The binder covers a largely helical surface of a nucleotidyltransferase family protein from unclassified Lentisphaerota, where lysine and arginine side chains lie beside nonpolar residues. The binder is a nanobody (VHH), numbered sequentially along its chain rather than by an antibody scheme.

Target sequence: MPQLNRLTKLSNAIRQMARRHNVAKVYVFGSCARGEENAESDIDILVEPNDQASLFDFMNLQDDLENLLQSKVDLVSKRGLHPYIKDDILKEAIEL

Starting binder sequence: QVQLVESGGGLVQAGGSLRLSCAASGFTYDNAIDWWYRQAPGKEREWVAAIQTGDGDTWYADSVKGRFTISRDNAKNTVYLQMNSLKPEDTAVYYCNVVIEGPDGPDEDYWGQGTQVTVSA

This is the structural model for those sequences.
Amino acid sequence: MPQLNRLTKLSNAIRQMARRHNVAKVYVFGSCARGEENAESDIDILVEPNDQASLFDFMNLQDDLENLLQSKVDLVSKRGLHPYIKDDILKEAIEL
Amino acid sequence: QVQLVESGGGLVQAGGSLRLSCAASGFTYDNAIDWWYRQAPGKEREWVAAIQTGDGDTWYADSVKGRFTISRDNAKNTVYLQMNSLKPEDTAVYYCNVVIEGPDGPDEDYWGQGTQVTVSA
């Protein structure tokens, strides 16, 4: 729960960073979204890129988020989700 | 007319200090974030520091943490960047930025014209 509250407080900053890297929407999922994280948990971030996004945008956004959040961030694109797991991830994802 | 105007840049020796100011006019905002960005020649623009309007929470890029301090004077509608222990790597044009989030439309993104900071060895 603490990381979700922190992510919610930072949601405006996170969205602004994402838009600068061609990412239209940002979600948290995984243990942080379920309130099951510990101090060593990575922050799982799902992104919905726009048509202009590149791999450099994702790499740069991951770096910016890790710097802002002072935590390891696992960044996953919505476009790259396997159909079998996509619905499960989207059900728990919380839009920032 | 909305304007952001930076000031306070200049030439300084390594180890020195500068204080940048960014005065906003023509609008007021709450629940927004003031950003300082910088851009060195041949590099992409990068964020440096941010402060949330209202509660005053601050964030810093790793490269400046402990050396730079962002602050805001709400009465003057002005944001500051105190830069201490300056290094030649801090040489850049510094920009202030405010993003006003639109509830149903695109965000409005305001930038100043930039102020040059040059740190000599």
């Amino acid at each position: 729960m603490p990381q979700l509250n922190r992510l919610t407080k930072l949601s405006n900053a996170i969205r602004q960073m994402a838009r600068r890297h061609n990412v239209a929407k940002v979600y948290v999922f995984g243990s942080c979204a379920r309130g099951e994280e510990n101090a060593e948990s990575d922050i799982d971030i799902l992104v919905e890129p726009n048509d202009q996004a590149s791999l450099f945008d994702f790499m740069n956004l991951q770096d910016d988020l890790e710097n802002l959040l002072q935590s390891k961030v696992d960044l996953v694109s919505k476009r790259g989700l396997h159909p079998y797991i996509k619905d499960d991830i989207l059900k728990e994802a919380i839009e920032l | 007319q909305v304007q952001l105007v930076e000031s306070g840049g200049g030439l300084v020796q390594a180890g020195g200090s500068l204080r940048l100011s960014c005065a906003a006019s023509g609008f007021t905002y709450d629940n927004a974030i003031d950003w300082w960005y910088r851009q060195a020649p041949g590099k992409e623009r990068e964020w440096v520091a941010a402060i949330q309007t209202g509660d005053g929470d601050t964030w810093y890029a790793d490269s400046v943490k402990g050396r730079f301090t962002i602050s805001r004077d709400n009465a003057k509608n002005t944001v500051y960047l105190q830069m201490n222990s300056l290094k030649p790597e801090d040489t850049a044009v510094y920009y202030c930025n405010v993003v006003i989030e639109g509830p149903d439309g695109p965000d409005e993104d305001y930038w100043g014209q930039g102020t040059q900071v040059t740190v000599s060895a």

All structures and binding outcomes here are computed predictions, not measurements. Each variant makes one substitution in the running best, initially the starting binder, and is compared with it.

## Variant 1: D57Q

D57Q replaces a CDR2 aspartate that forms a salt bridge with target K9. We'd expect this variant to bind more weakly than the running best. It has no reliable modelled placement, but losing the charge that pairs with the lysine is a likely cause.

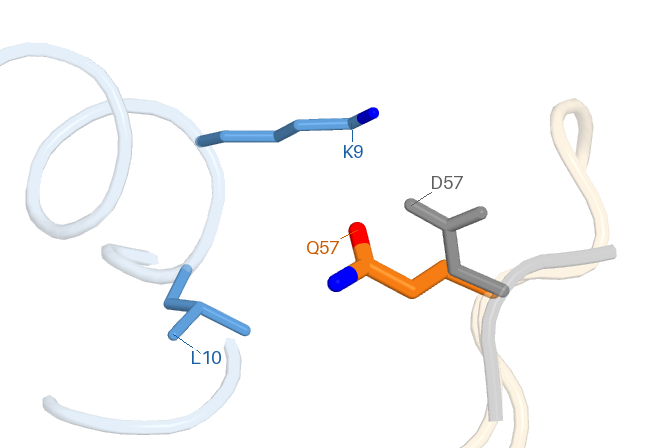
D57Q near target K9 and L10, with the old side chain gray, the new one orange and target residues blue. Each close-up shows one of several predicted models, with close polar atoms joined by dashes; the text goes by what most predictions agree on, which may be fewer bonds.

## Variant 2: D55S

D55S alters a CDR2 aspartate that only grazes target K9. Predicted affinity decreases relative to the running best. The variant's position on the target is uncertain; even a marginal acid may help by attracting the lysine.

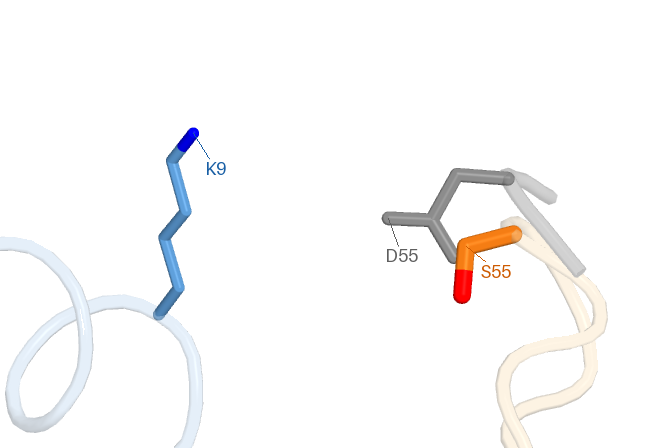
D55S near target K9.

## Variant 3: I33S

I33S changes a CDR1 isoleucine resting against target N12 and A13. Put simply, the binder is predicted to stick less tightly. No dependable complex emerges, and small, polar serine probably cannot replace isoleucine's nonpolar contact.

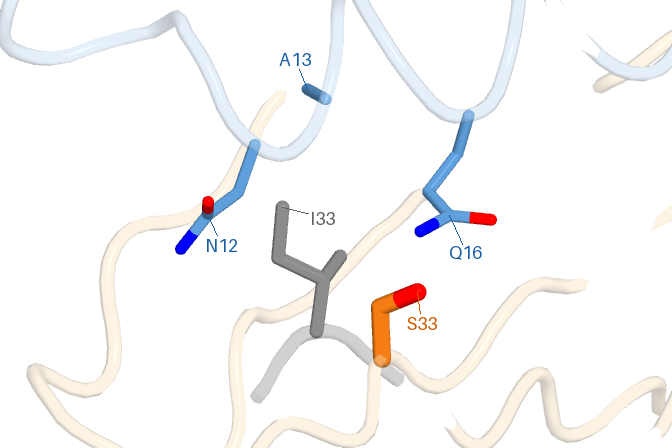
I33S with target N12, A13 and Q16.

## Variant 4: D109Y

D109Y replaces a CDR3 aspartate salt-bridged to target R20. Compared with the running best, it produces looser computed binding. The new contacts are unresolved, but a neutral ring cannot supply the charge that complements arginine.

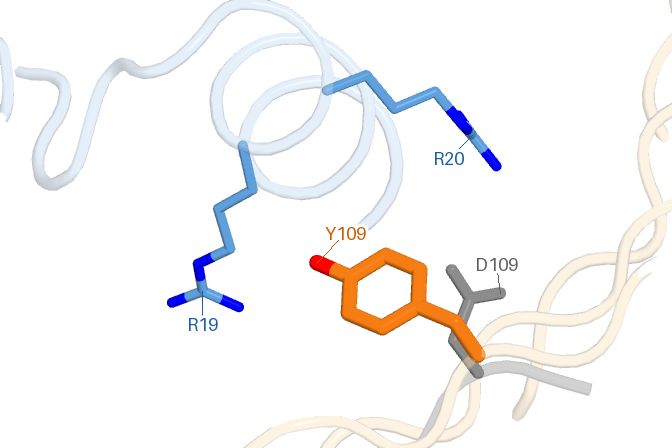
D109Y beside target R19 and R20.

## Variant 5: D57R

D57R reverses the charge of the CDR2 residue paired with target K9. Taken on its own, it appears to disfavor predicted binding. The complex cannot be placed with confidence. As with glutamine, the acid is gone, and arginine may also repel the lysine.

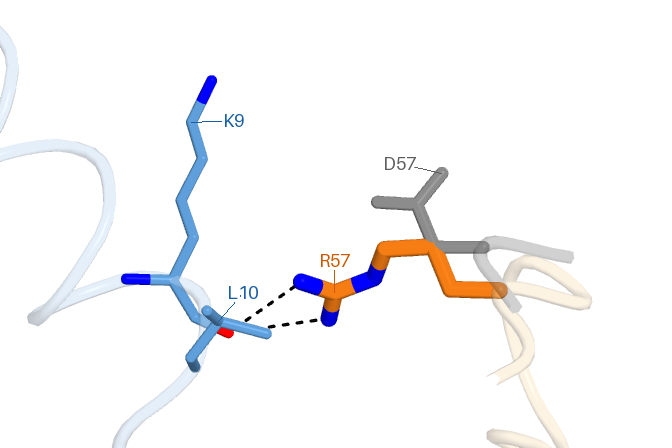
D57R near target K9 and L10.

## Variant 6: V99K

CDR3 residue V99 lies against target Q16. The charge-adding V99K substitution is predicted to weaken binding. Its arrangement is uncertain, though a long cationic side chain plausibly suits this arginine-rich helix less well than compact valine.

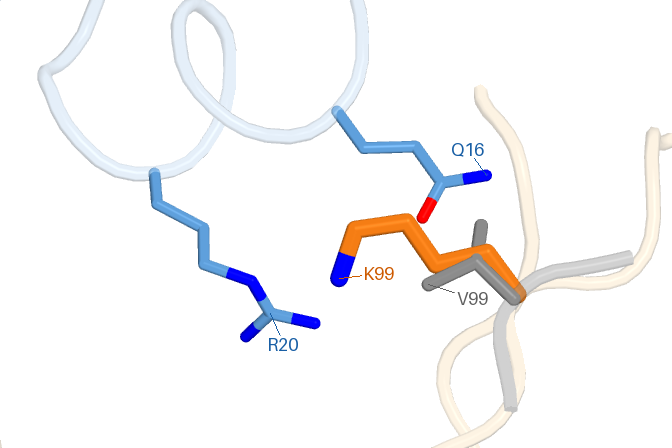
V99K laid onto the earlier design's pose, with target Q16 and R20.

## Variant 7: D109K

D109K puts a positive charge in place of the CDR3 aspartate paired with target R20. We'd expect binding to be weaker than the running best's. No trustworthy placement results, but the likely explanation is that attraction to the arginine becomes repulsion.

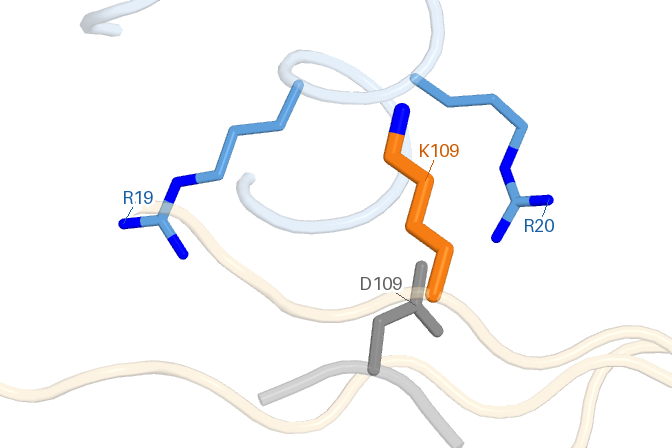
D109K beside target R19 and R20.

## Variant 8: N97S

N97S shortens a CDR3 residue that hydrogen-bonds to target R20. Predicted affinity increases greatly relative to the running best. Serine keeps that hydrogen bond, so the contacts alone do not explain the gain; a smaller polar group may let the surfaces settle together more easily. N97S is carried forward.

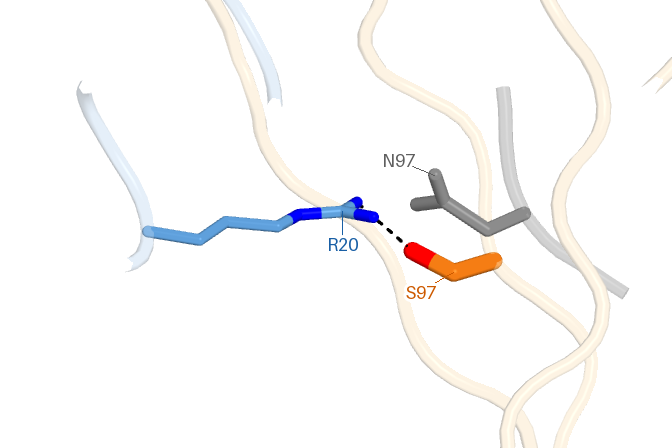
N97S with target R20.

## Variant 9: Q52N

Q52N trims a CDR2 glutamine in marginal contact with target N12. The binder is predicted to stick more tightly. N52 has no persistent target contact, but in CDR3, D107 gains a backbone hydrogen bond with target R19 and D109 a salt bridge to it. The benefit therefore seems indirect, perhaps a small shift in seating. Q52N joins N97S in the running best.

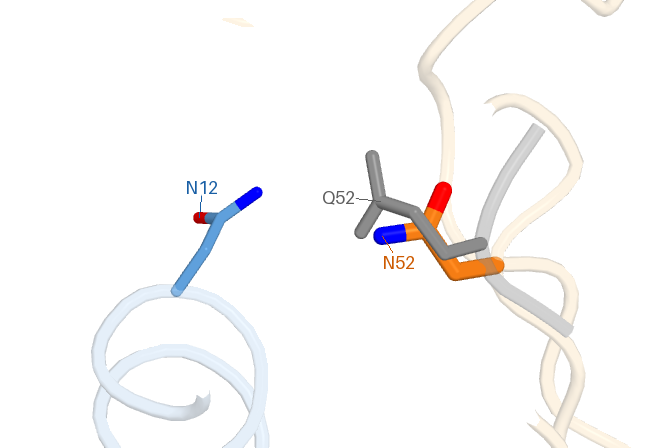
Q52N near target N12.

## Variant 10: D109G

D109G removes a CDR3 side chain that now forms salt bridges with target R19 and R20. It produces looser modelled binding than the running best. Glycine only brushes R20, and binder D107 loses its backbone hydrogen bond with R19. Since glycine adds neither bulk nor positive charge, the missing acid is probably a common cause at this position.

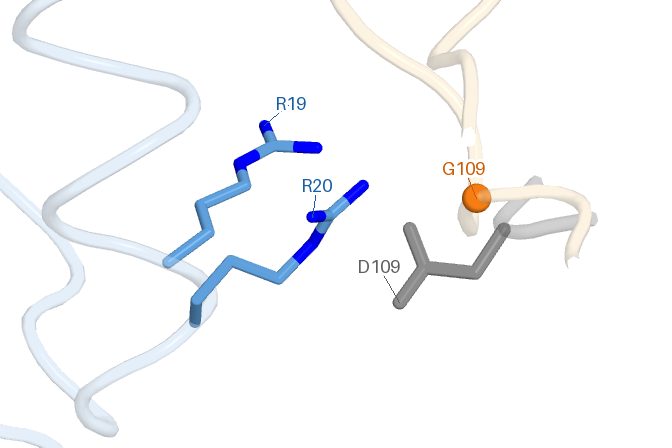
D109G beside target R19 and R20.

## Variant 11: I33Y

I33Y introduces an aromatic ring at the CDR1 position touching target N12 and A13. On its own, it appears to strongly disfavor predicted binding. Tyrosine keeps both contacts, but binder D107 loses its salt bridge to target R19, suggesting that the bulk disturbs the fit further along the helix.

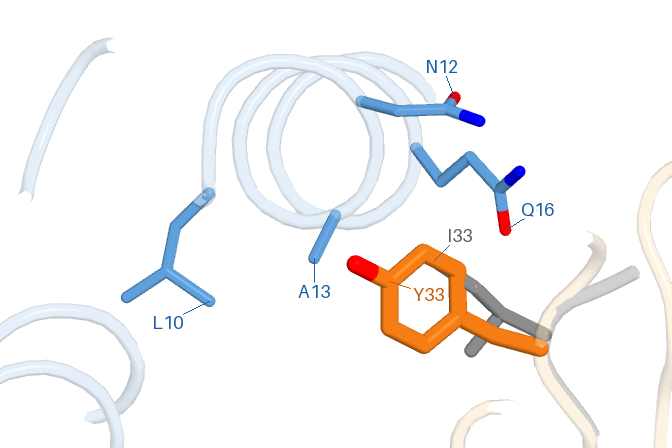
I33Y with target L10, N12, A13 and Q16.

## Variant 12: I33F

I33F replaces the same isoleucine, against target N12 and A13, with a ring lacking the hydroxyl. This nonpolar substitution is predicted to weaken binding sharply. Phenylalanine keeps those contacts and also reaches target L10, so lost contacts are not the explanation. With serine and tyrosine, it suggests that the site prefers a medium-sized aliphatic residue.

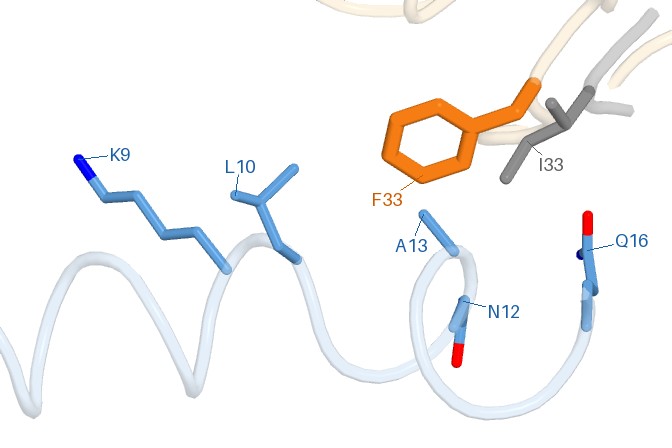
I33F with target K9, L10, N12, A13 and Q16.

## Variant 13: W35L

W35L shrinks a CDR1 tryptophan that contacts target A13, Q16, M17 and R20 and hydrogen-bonds to Q16. We'd expect binding to be stronger than the running best's. Leucine touches only A13, but framework Y37 now meets and hydrogen-bonds to Q16, and framework R45 gains a backbone hydrogen bond with R20. Binder I33 leaves target N12 and A13, and binder D62 stops resting against target N67. Removing the ring probably lets the helix reseat against the framework. W35L is carried forward.

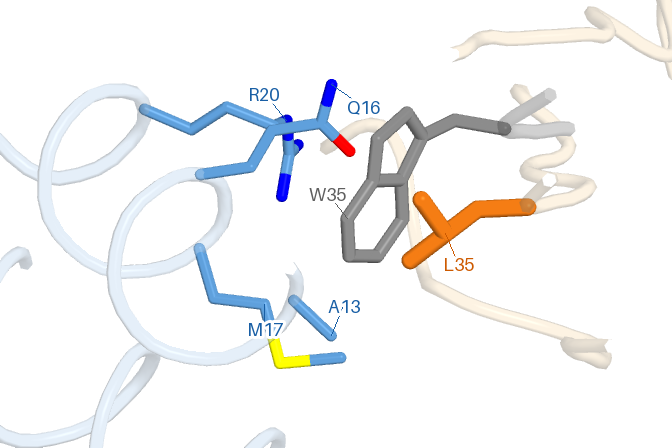
W35L with target A13, Q16, M17 and R20.

## Variant 14: D57E

D57E lengthens the CDR2 acid that lies against target K9 and forms a salt bridge with it. Predicted affinity is about maintained. Glutamate preserves both interactions, which, alongside D57Q and D57R, suggests that charge matters more than length here. The running best retains D57.

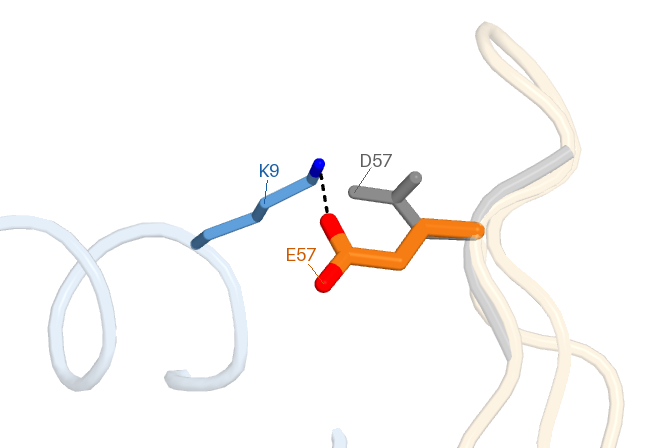
D57E with target K9.

## Variant 15: A32G

A32G removes the methyl group of a CDR1 residue with no lasting target contact. The binder is expected to stick much as before. Glycine likewise stays clear of the target, which probably explains the indifference. A32 is retained.

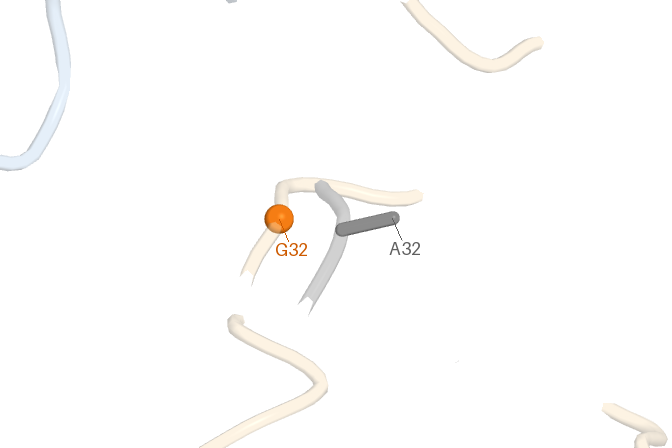
A32G, with no target residue close enough to be drawn.

## Variant 16: S97N

S97N restores the original asparagine in CDR3, where serine now hydrogen-bonds to target Q16. It produces far looser computed binding than the running best. The variant cannot be reliably positioned, but the result mirrors N97S and supports the inference that space here is limited.

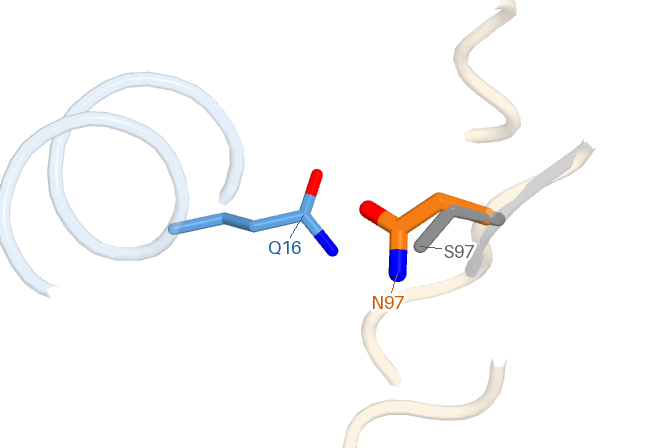
S97N laid onto the earlier design's pose, with target Q16.

## Variant 17: D109H

D109H replaces the CDR3 aspartate that now contacts and hydrogen-bonds to target Q16 while salt-bridging R19. Taken alone, it appears to heavily disfavor predicted binding. Its contacts are uncertain, but histidine, like tyrosine, lysine and glycine, lacks the negative charge this position seems to need.

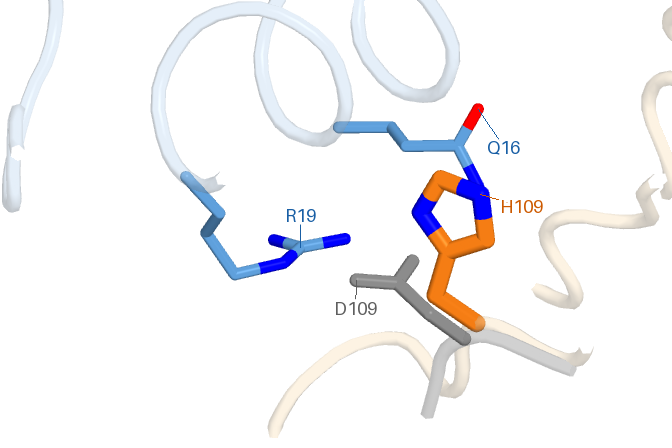
D109H laid onto the earlier design's pose, with target Q16 and R19.

## Variant 18: L35Y

CDR1 residue L35 rests against target A13. The ring-introducing L35Y substitution is predicted to weaken binding markedly. The binder is modelled in a different pose, with tyrosine hydrogen-bonding to the backbone of target G80 and H82 and lying against H82 and I85. As with tryptophan, an aromatic side chain may be too bulky for the fit that leucine allows.

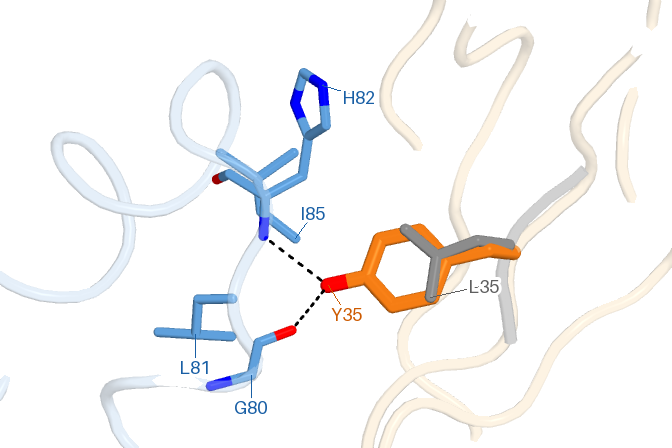
L35Y with the old binder laid onto the new pose, showing target G80, L81, H82 and I85.

## The final design and the target's preferences

The best design overall is W35L+Q52N+N97S, with a confidently modelled interface and far stronger predicted binding than the start.

Final binder sequence: QVQLVESGGGLVQAGGSLRLSCAASGFTYDNAIDLWYRQAPGKEREWVAAINTGDGDTWYADSVKGRFTISRDNAKNTVYLQMNSLKPEDTAVYYCSVVIEGPDGPDEDYWGQGTQVTVSA

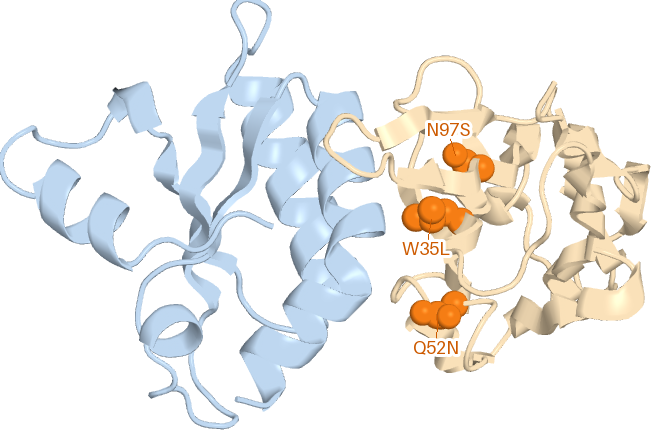
The final complex, with the target pale blue, the binder pale orange and side chains that differ from the start as orange spheres.

The predictions favor acids facing the target's basic residues. Binder D55 and D57 pair with target K9, and glutamate serves about equally at 57. Binder D109 engages target Q16 and R19, and every replacement tried lowers predicted affinity. Binder E101 and D107, never varied, pair with target R15, and D107 also with R19.

Along the same helix, the predictions favor modest side chains on the binder: isoleucine at 33 against target L10, leucine at 35 against A13, serine at 97 bonding to Q16, and valine at 99 against N12 and Q16. Asparagine at 52 seems to help indirectly. Untested binder residues complete the modelled interface: Y37, R45 and W111 around target Q16 and R20, W47 against M17, N67 and L68, W59 against K9, L10 and L68, and D62 bonding to N67 and Q70.

The predictions argue against removing or reversing the tested acids, and against aromatic rings at binder positions 33 and 35, serine at 33, asparagine at 97 and lysine at 99. On this surface, complementary charge and well-matched size appear to count for more than added bulk.